# Interface variants of a minibinder against an AraC family regulator

The target is a bacterial AraC family transcriptional regulator.

Target sequence: MARRRSSLGFLGMFGRSGDLRQLDTALRGVDLHPALVPEGAKLTIVNLMKDHWSDEPPPQAYPPVALLLGYCIAGPEAFELSNGREHTLDAERRIEAALEAGDSFDAQIILMTLHARLISAEVLERYGLSTD

Starting binder sequence: MSEAKRSYIEELAEVYEELGEELEPEIAEFIDSVASYLAKVAKKSPEKAEKHVKSTITILKVLAEQGKAERARRQ

Predicted complex (target, then binder):
């Protein structure tokens, strides 16, 4: 609980943790500018990762989360231009599996982006995710 | 309105009430958006909607703990 001040210590005015920095690094790795994801949304994503794994999610857990976020936020065309067809197909398979299963970590990430209004119009339409 | 839709909304409302005033306005907005989405899913598959509710409950619990921690920092 005291770790809410983060590994950044007193140098970080916003209390940024090593977890948030790892998420930012992974987002850059899929060519999604980290500023496109509000800090509150990033915090919730990290906390969902902690709920799924442990208080210290493994470093290898971050790139798959960023892949899903990058696809959902940037949309399929922009994502493929930056990340290639293989990664795009992987994201699409994961979204389909998550929406079919409903109760999964990937579903939590997708639903979070949907209800935070971060998800691209193309992804909304493709997967029937619009809300009225 | 189907039985599945109403049941899932009631389950979400119970979780929301159980978390109490620890929930911030952003969580109330989240629930409104989720209710619309879950109603759409439930029309096609009540079983799938039930599974989506479980993911939603996990998100709500995380948001509630987040909000509690934020309020403690501001106090």
């Amino acid at each position: 609980m005291a770790r809410r001040r983060s590994s950044l210590g007193f140098l970080g005015m916003f209390g940024r943790s090593g977890d948030l920095r790892q998420l930012d690094t992974a987002l850059r790795g899929v060519d999604l500018h980290p500023a496109l994801v509000p800090e509150g949304a990033k915090l919730t994503i990290v906390n969902l990762m902690k709920d799924h794994w442990s208080d210290e999610p493994p470093p290898q857990a971050y790139p798959p989360v960023a892949l899903l976020l990058g696809y959902c936020i940037a949309g399929p065309e922009a994502f493929e231009l930056s990340n290639g067809r293989e990664h795009t197909l992987d994201a699409e398979r994961r979204i389909e599996a998550a929406l079919e299963a409903g109760d999964s970590f990937d579903a939590q990430i997708i639903l979070m982006t949907l209800h935070a209004r971060l998800i691209s119009a193309e992804v909304l339409e493709r997967y029937g995710l619009s809300t009225d | 309105m189907s039985e599945a839709k109403r049941s899932y909304i009631e389950e979400l409302a119970e979780v929301y009430e159980e978390l109490g005033e620890e929930l911030e306005p952003e969580i109330a907005e989240f629930i409104d958006s989720v209710a619309s989405y879950l109603a759409k899913v439930a029309k096609k598959s009540p079983e799938k909607a039930e599974k989506h509710v479980k993911s939603t409950i996990t998100i709500l619990k995380v948001l509630a703990e987040q909000g509690k921690a934020e309020r403690a920092r501001r106090q």

All structures and binding effects described here are computed predictions, not experimental measurements.

## Trial 1: K51Y+T58S

The starting design is the first parent, meaning the best design so far. In its helix 3, K51 rests against target A101 and G102, and T58 against target Q108. On this prediction, K51Y+T58S would make binding far weaker. No reliable binding pose emerges to show which mutation is responsible.

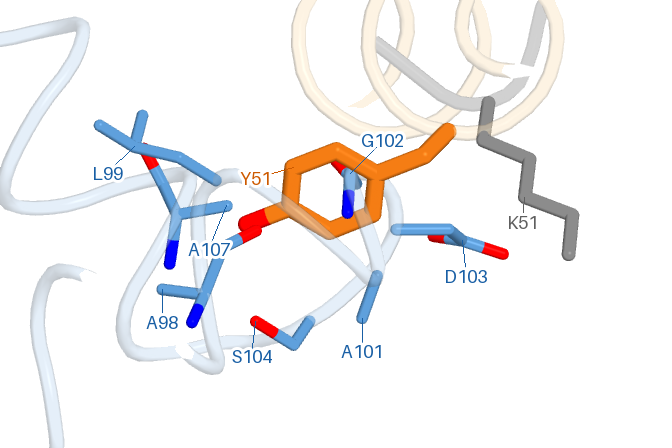
K51Y overlaid on the parent's pose, with the old side chain gray, the new one orange and target residues, including A101 and G102, blue. In every panel, a dashed line is a polar contact in that particular model; only those that persist from model to model count as bonds in the text.

## Trial 2: K40V+L63A

Binder K40, in helix 2, hydrogen-bonds to the backbone of target G128 and S130, while L63, in helix 3, touches target T44. Checked in silico, the pair looks like a large downgrade. V40 meets target T131 instead, and A63 has no stable partner. Valine's poor fit to helices or the loss of leucine's packing could contribute.

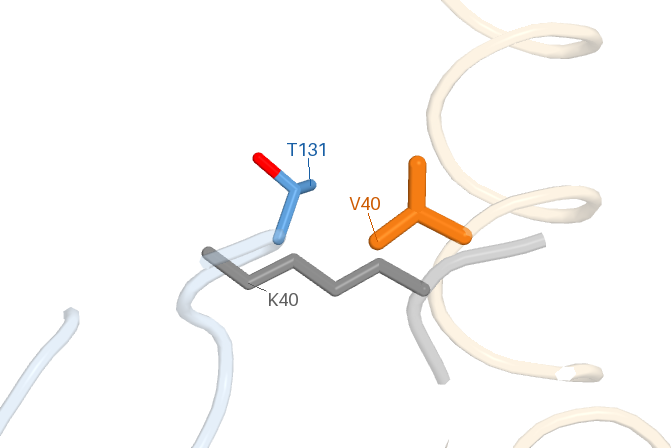
K40V beside target T131, with the parent overlaid on the new pose.

## Trial 3: S33L+Q66E

Binder S33, in helix 2, hydrogen-bonds to target H115, and Q66, in helix 3, to target T44 and N47. The pair can be called neutral for predicted binding, and the parent stays. L33 lies against target L114 and T131, while E66 keeps glutamine's hydrogen-bond partners. New nonpolar contact may offset the lost serine bond.

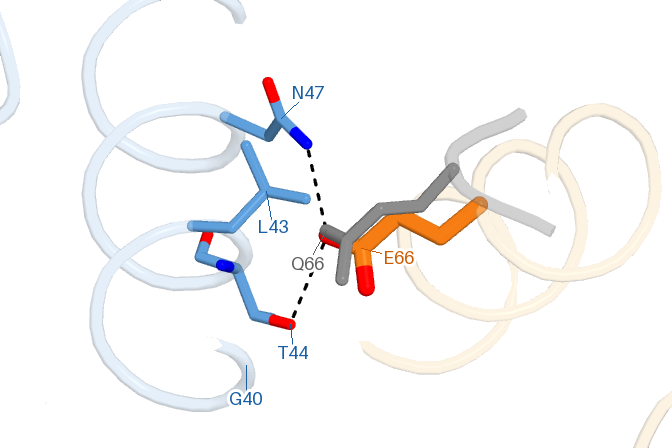
Q66E with target L43, T44 and N47.

## Trial 4: V34H+E70I

Binder V34, in helix 2, leans on target H115; E70, in helix 3, makes no lasting target contact. Engineered into the parent, these mutations greatly loosen predicted binding. The variant cannot be placed with confidence. Histidine may be too bulky beside target H115, though its effect is not isolated.

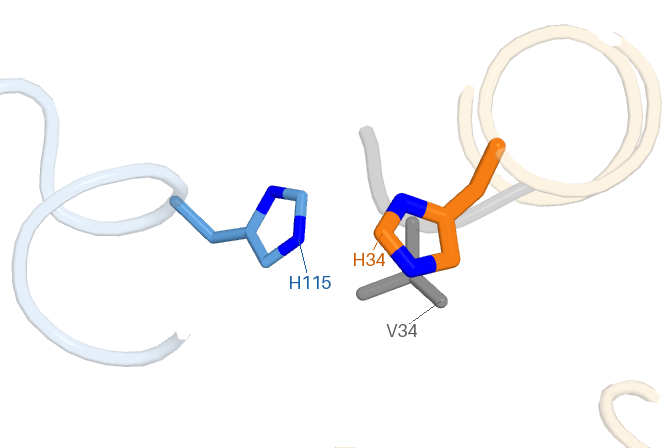
V34H overlaid on the parent's pose beside target H115.

## Trial 5: Y37L+I59Y

Binder Y37, in helix 2, contacts target L111, L114, H115 and L129, while I59, in helix 3, sits among target L48, Q108 and L111. Were the binder to take on both mutations, the expected result would be a large loss of binding. No dependable complex is obtained. Removing a ring from one largely nonpolar patch and crowding one into another could each disrupt packing.

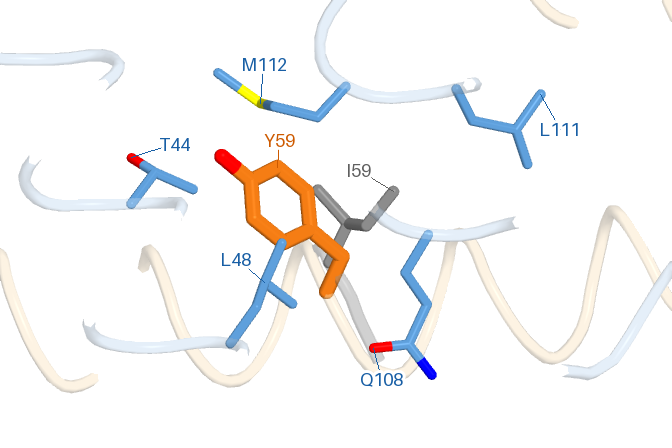
I59Y overlaid on the parent's pose among target L48, Q108, L111 and M112.

## Trial 6: S33Y+K40I

Both binder positions supply hydrogen bonds from helix 2, S33 to target H115 and K40 to the backbone of target G128 and S130. As modelled, S33Y+K40I would make binding much weaker. Those bonds give way to contacts of Y33 with target L114 and T131, and of I40 with target T131. As in trial 2, a β-branched residue at position 40 accompanies the loss, which is suggestive but not conclusive.

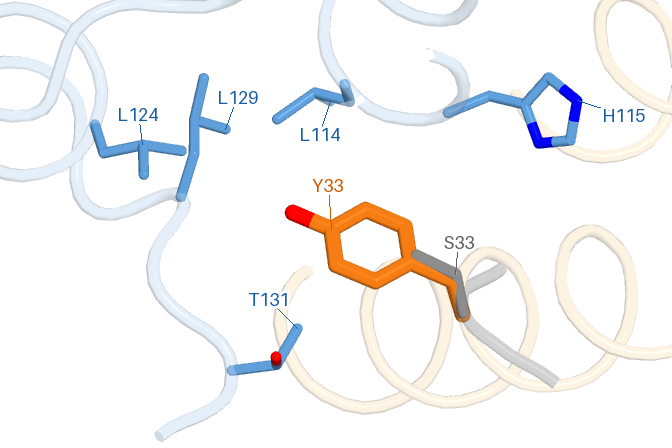
S33Y with target L114, H115 and T131.

## Trial 7: F30D+S55D

Binder F30, in helix 2, lies against target H115, and S55, in helix 3, hydrogen-bonds to the backbone of target G102 and S104. In silico, this looks like a severe downgrade. The pose is too uncertain to interpret. Exchanging an aromatic ring for a small charged group may cost important packing, but the two mutations are not separated here.

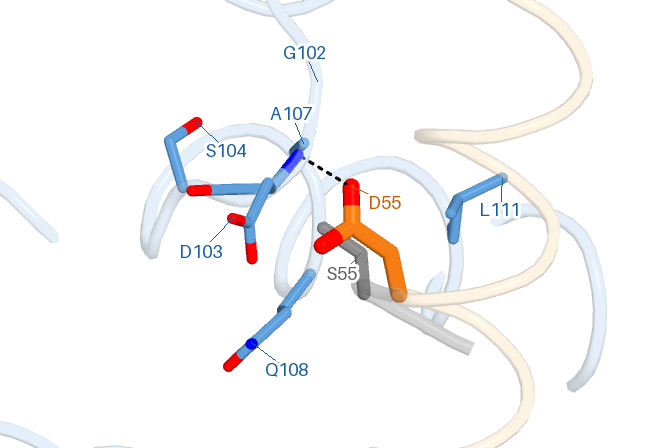
S55D with target G102, D103, S104 and Q108.

## Trial 8: E21G+T58H

Binder E21 lies in a loop with no persistent target contact, while T58 touches target Q108. The pair is a predicted winner by a large margin and becomes the parent. H58 retains that contact and adds a hydrogen bond to target D51, although binder S33 loses its hold on target H115. Histidine's longer reach toward the carboxylate is a plausible reason. G21 still makes no stable contact, but it may ease the loop's turn and share the credit.

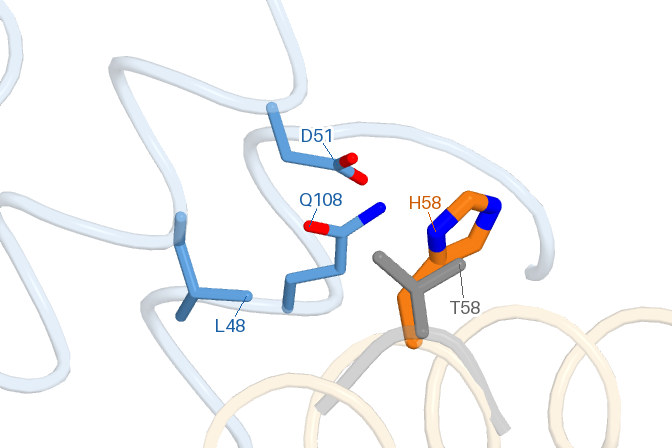
T58H with target L48, D51 and Q108.

## Trial 9: Y37W+V62W

In the new parent, Y37 touches target L111, G128 and L129, and V62, in helix 3, touches target T44, N47 and L48. Built into this parent, the two tryptophans loosen modelled binding and are not kept. W37 hydrogen-bonds to the backbone of target G128, and W62 to target D51. However, binder H58 loses its bond to target D51, I59 its contact with target L48, and Q66 its bond to the target T44 backbone. The large rings appear to gain contacts at their neighbours' expense.

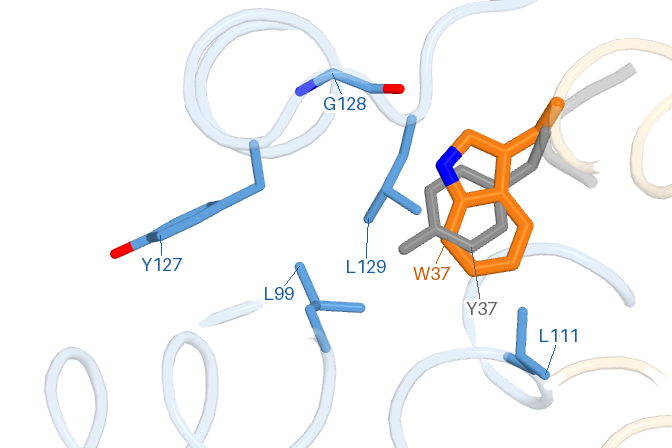
Y37W with target L99, L111, G128 and L129.

## Trial 10: E11R+V34A

Binder E11, in helix 1, has no regular target partner, and V34 now only grazes target L114. Were the binder to adopt E11R+V34A, predicted binding would improve, so this variant becomes the parent. A34 settles against target H115, binder S33 regains its bond to that histidine, and binder Y37 again reaches target L114. The smaller alanine probably lets helix 2 seat more closely. R11 forms no steady contact, though the charge reversal could contribute indirectly.

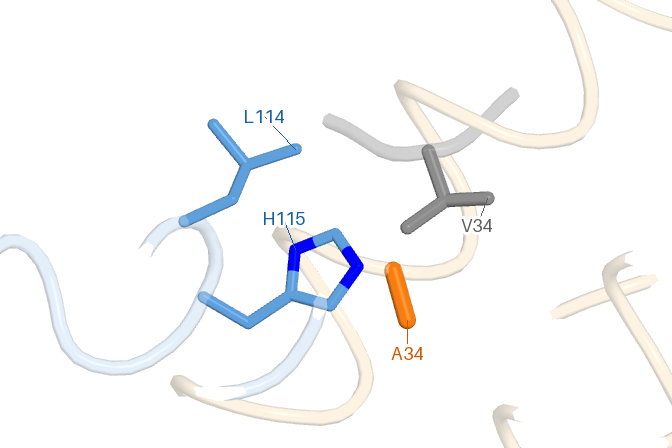
V34A with target L114 and H115.

## Trial 11: K51N+V53A

In binder helix 3, K51 contacts target A101 and G102, while V53 has no lasting target contact. On this prediction, K51N+V53A would leave binding about the same, and the parent is retained. N51 hydrogen-bonds to the backbone of target A101 and touches target G102 and D103. A short amide apparently serves this loop as well as lysine does. A53 remains unengaged.

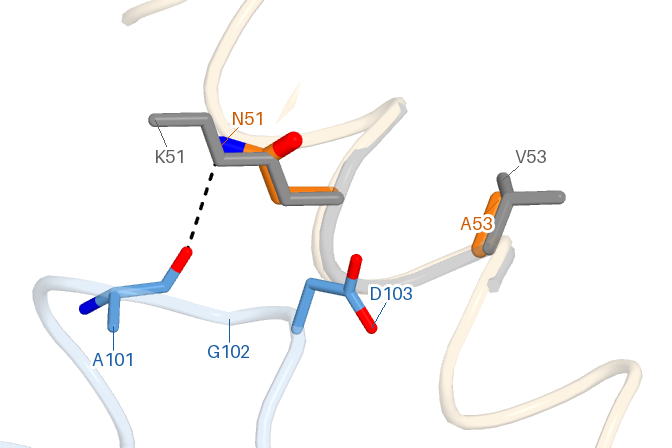
K51N+V53A with target A101, G102 and D103.

## Trial 12: H58Q+Q66Y

Binder H58 hydrogen-bonds to target D51, and Q66 to target T44 and N47. Checked computationally, the pair looks like a wash and is not carried forward. Q58 keeps only the contact with target Q108, Y66 only that with target L43, and binder K61 loses its salt bridge to target D51. The contacts do not explain why these losses cost so little, which cautions against crediting trial 8 to a hydrogen bond alone.

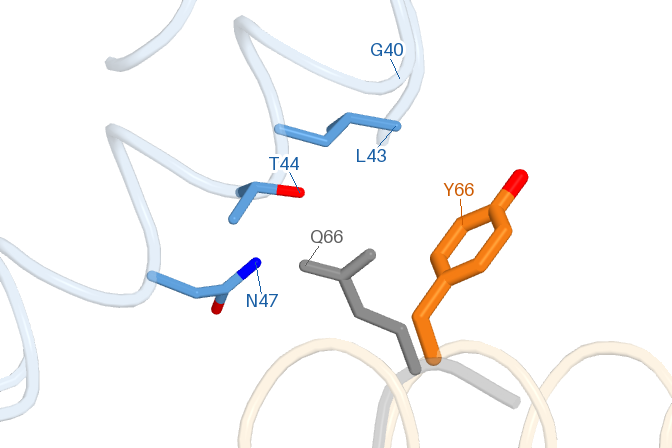
Q66Y with target L43, T44 and N47.

## Trial 13: Y37F+Q66E

Binder Y37 spans target L111, L114, H115 and L129, while Q66 engages target L43, T44 and N47. This pair counts as neutral for computed binding, leaving the parent in place. F37 covers the same residues, suggesting that the ring matters more than the hydroxyl. E66 still hydrogen-bonds to the side chains of target T44 and N47.

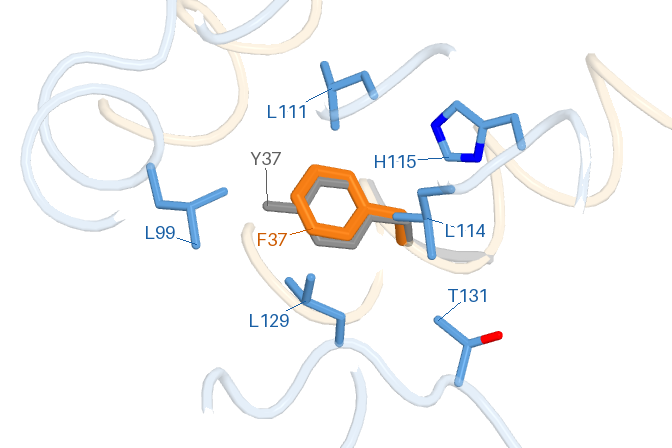
Y37F with target L111, L114, H115 and L129.

## Trial 14: K51L+I59Y

Binder K51 borders target A101 and G102, and I59 nestles among target L48, Q108, L111 and M112. Introduced into the parent, the mutations sharply loosen predicted binding. No trustworthy pose results. Both variants containing I59Y fare this way, so tyrosine is probably too large for the site, although both with a bulky, less polar residue at position 51 also fare badly.

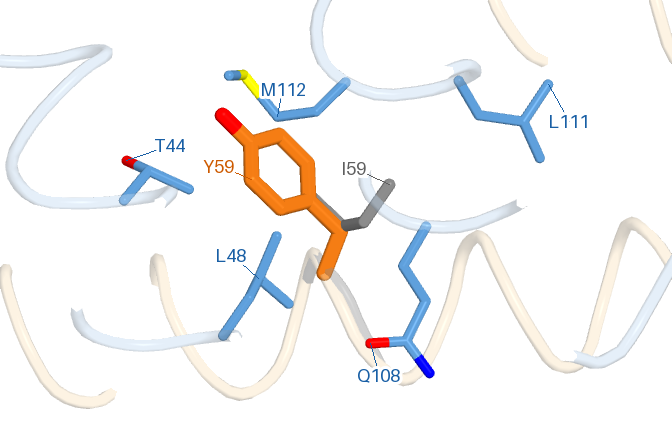
I59Y superimposed on the parent's pose with target L48, Q108, L111 and M112.

## Trial 15: S55D+K61H

In binder helix 3, S55 bonds to the backbone of target G102 and S104, and K61 forms a salt bridge with target D51. Were the binder to take on S55D+K61H, little change in binding would be expected, so the parent stands. H61 loses the bridge. D55 bonds to the backbone of target D103 and S104 and touches target Q108 and L111, perhaps offsetting repulsion from the acidic D103. This tolerance points toward F30D as the problem in trial 7, although the parent differs.

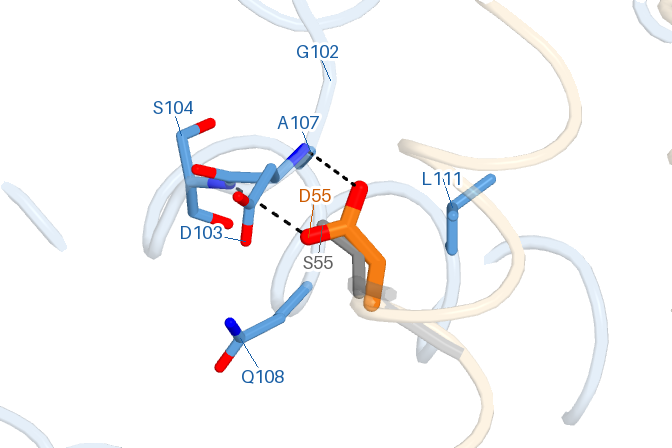
S55D with target D103, S104, Q108 and L111.

## Trial 16: T56W+K61N

Binder T56, in helix 3, only brushes target L111, while K61 pairs with target D51. By this calculation, T56W+K61N would make binding far weaker. W56 presses on target L111, N61 scarcely reaches target D51, and binder S33, A34 and Y37 each lose an interaction with target H115. Since trials 12 and 15 tolerate losing the salt bridge, the likelier cause is tryptophan displacing helix 2.

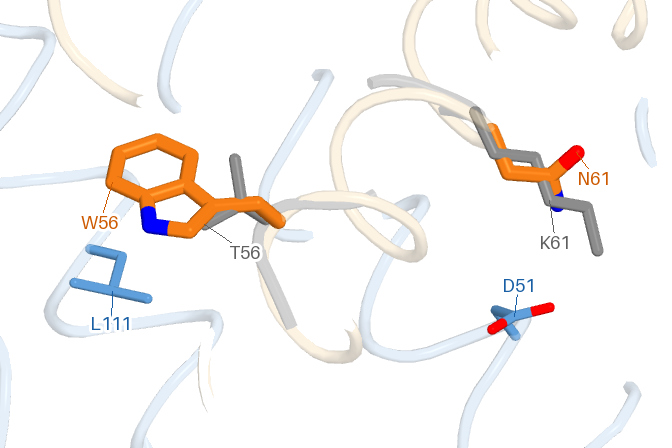
T56W+K61N with target D51 and L111.

## Trial 17: K40Y+Q66E

Binder K40 bonds to the backbone of target G128 and S130, and Q66 bonds to target T44 and N47. Assessed in silico, the pair looks like an even trade and is not adopted. E66 preserves glutamine's contacts, whereas Y40 merely skims target G128. Lysine's bonds therefore seem dispensable here, and the losses in trials 2 and 6 may instead reflect β-branching or the accompanying mutations.

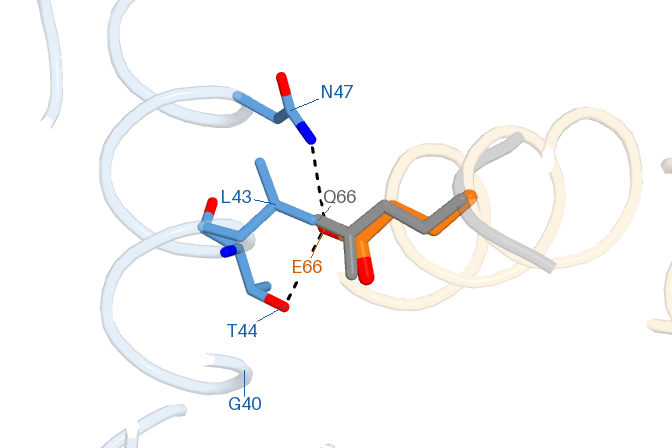
Q66E beside target G40, L43, T44 and N47.

## The best design and what the predictions favor

The best design is that of trial 10, carrying E11R+E21G+V34A+T58H. It is predicted to bind far better than the starting design, through a confidently modelled interface.

Final binder sequence: MSEAKRSYIERLAEVYEELGGELEPEIAEFIDSAASYLAKVAKKSPEKAEKHVKSTIHILKVLAEQGKAERARRQ

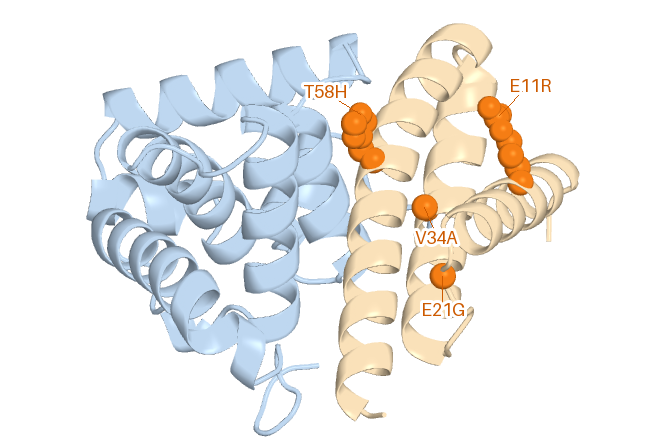
The final complex, with the target pale blue, the binder pale orange and side chains that differ from the start as orange spheres.

The predictions favor an interface carried by binder helices 2 and 3, though paired mutations make each positional preference an inference. On helix 2, they favor F30 and a small residue such as alanine at 34, both against target H115. Tyrosine or phenylalanine at 37 suits the neighbouring target leucines.

On helix 3, they favor aliphatic I59, V62 and L63 against the target surface formed by T44, L48, L111 and M112. Histidine suits position 58, near target D51 and Q108, with glutamine a possible substitute. Serine or aspartate at 55 can bond to the target's loop backbone, and lysine or asparagine fits at 51. Binder positions 61 and 66 are more permissive, and 40 accepts lysine or tyrosine.

The main thing to avoid is added bulk at binder positions 34, 56, 59 and 62. Predicted losses also accompany aspartate at 30, tyrosine at 33, leucine or tryptophan at 37, β-branched residues at 40, leucine or tyrosine at 51 and alanine at 63. Overall, the predictions favor side chains sized to let both helices lie against the target over the preservation of any single polar bond.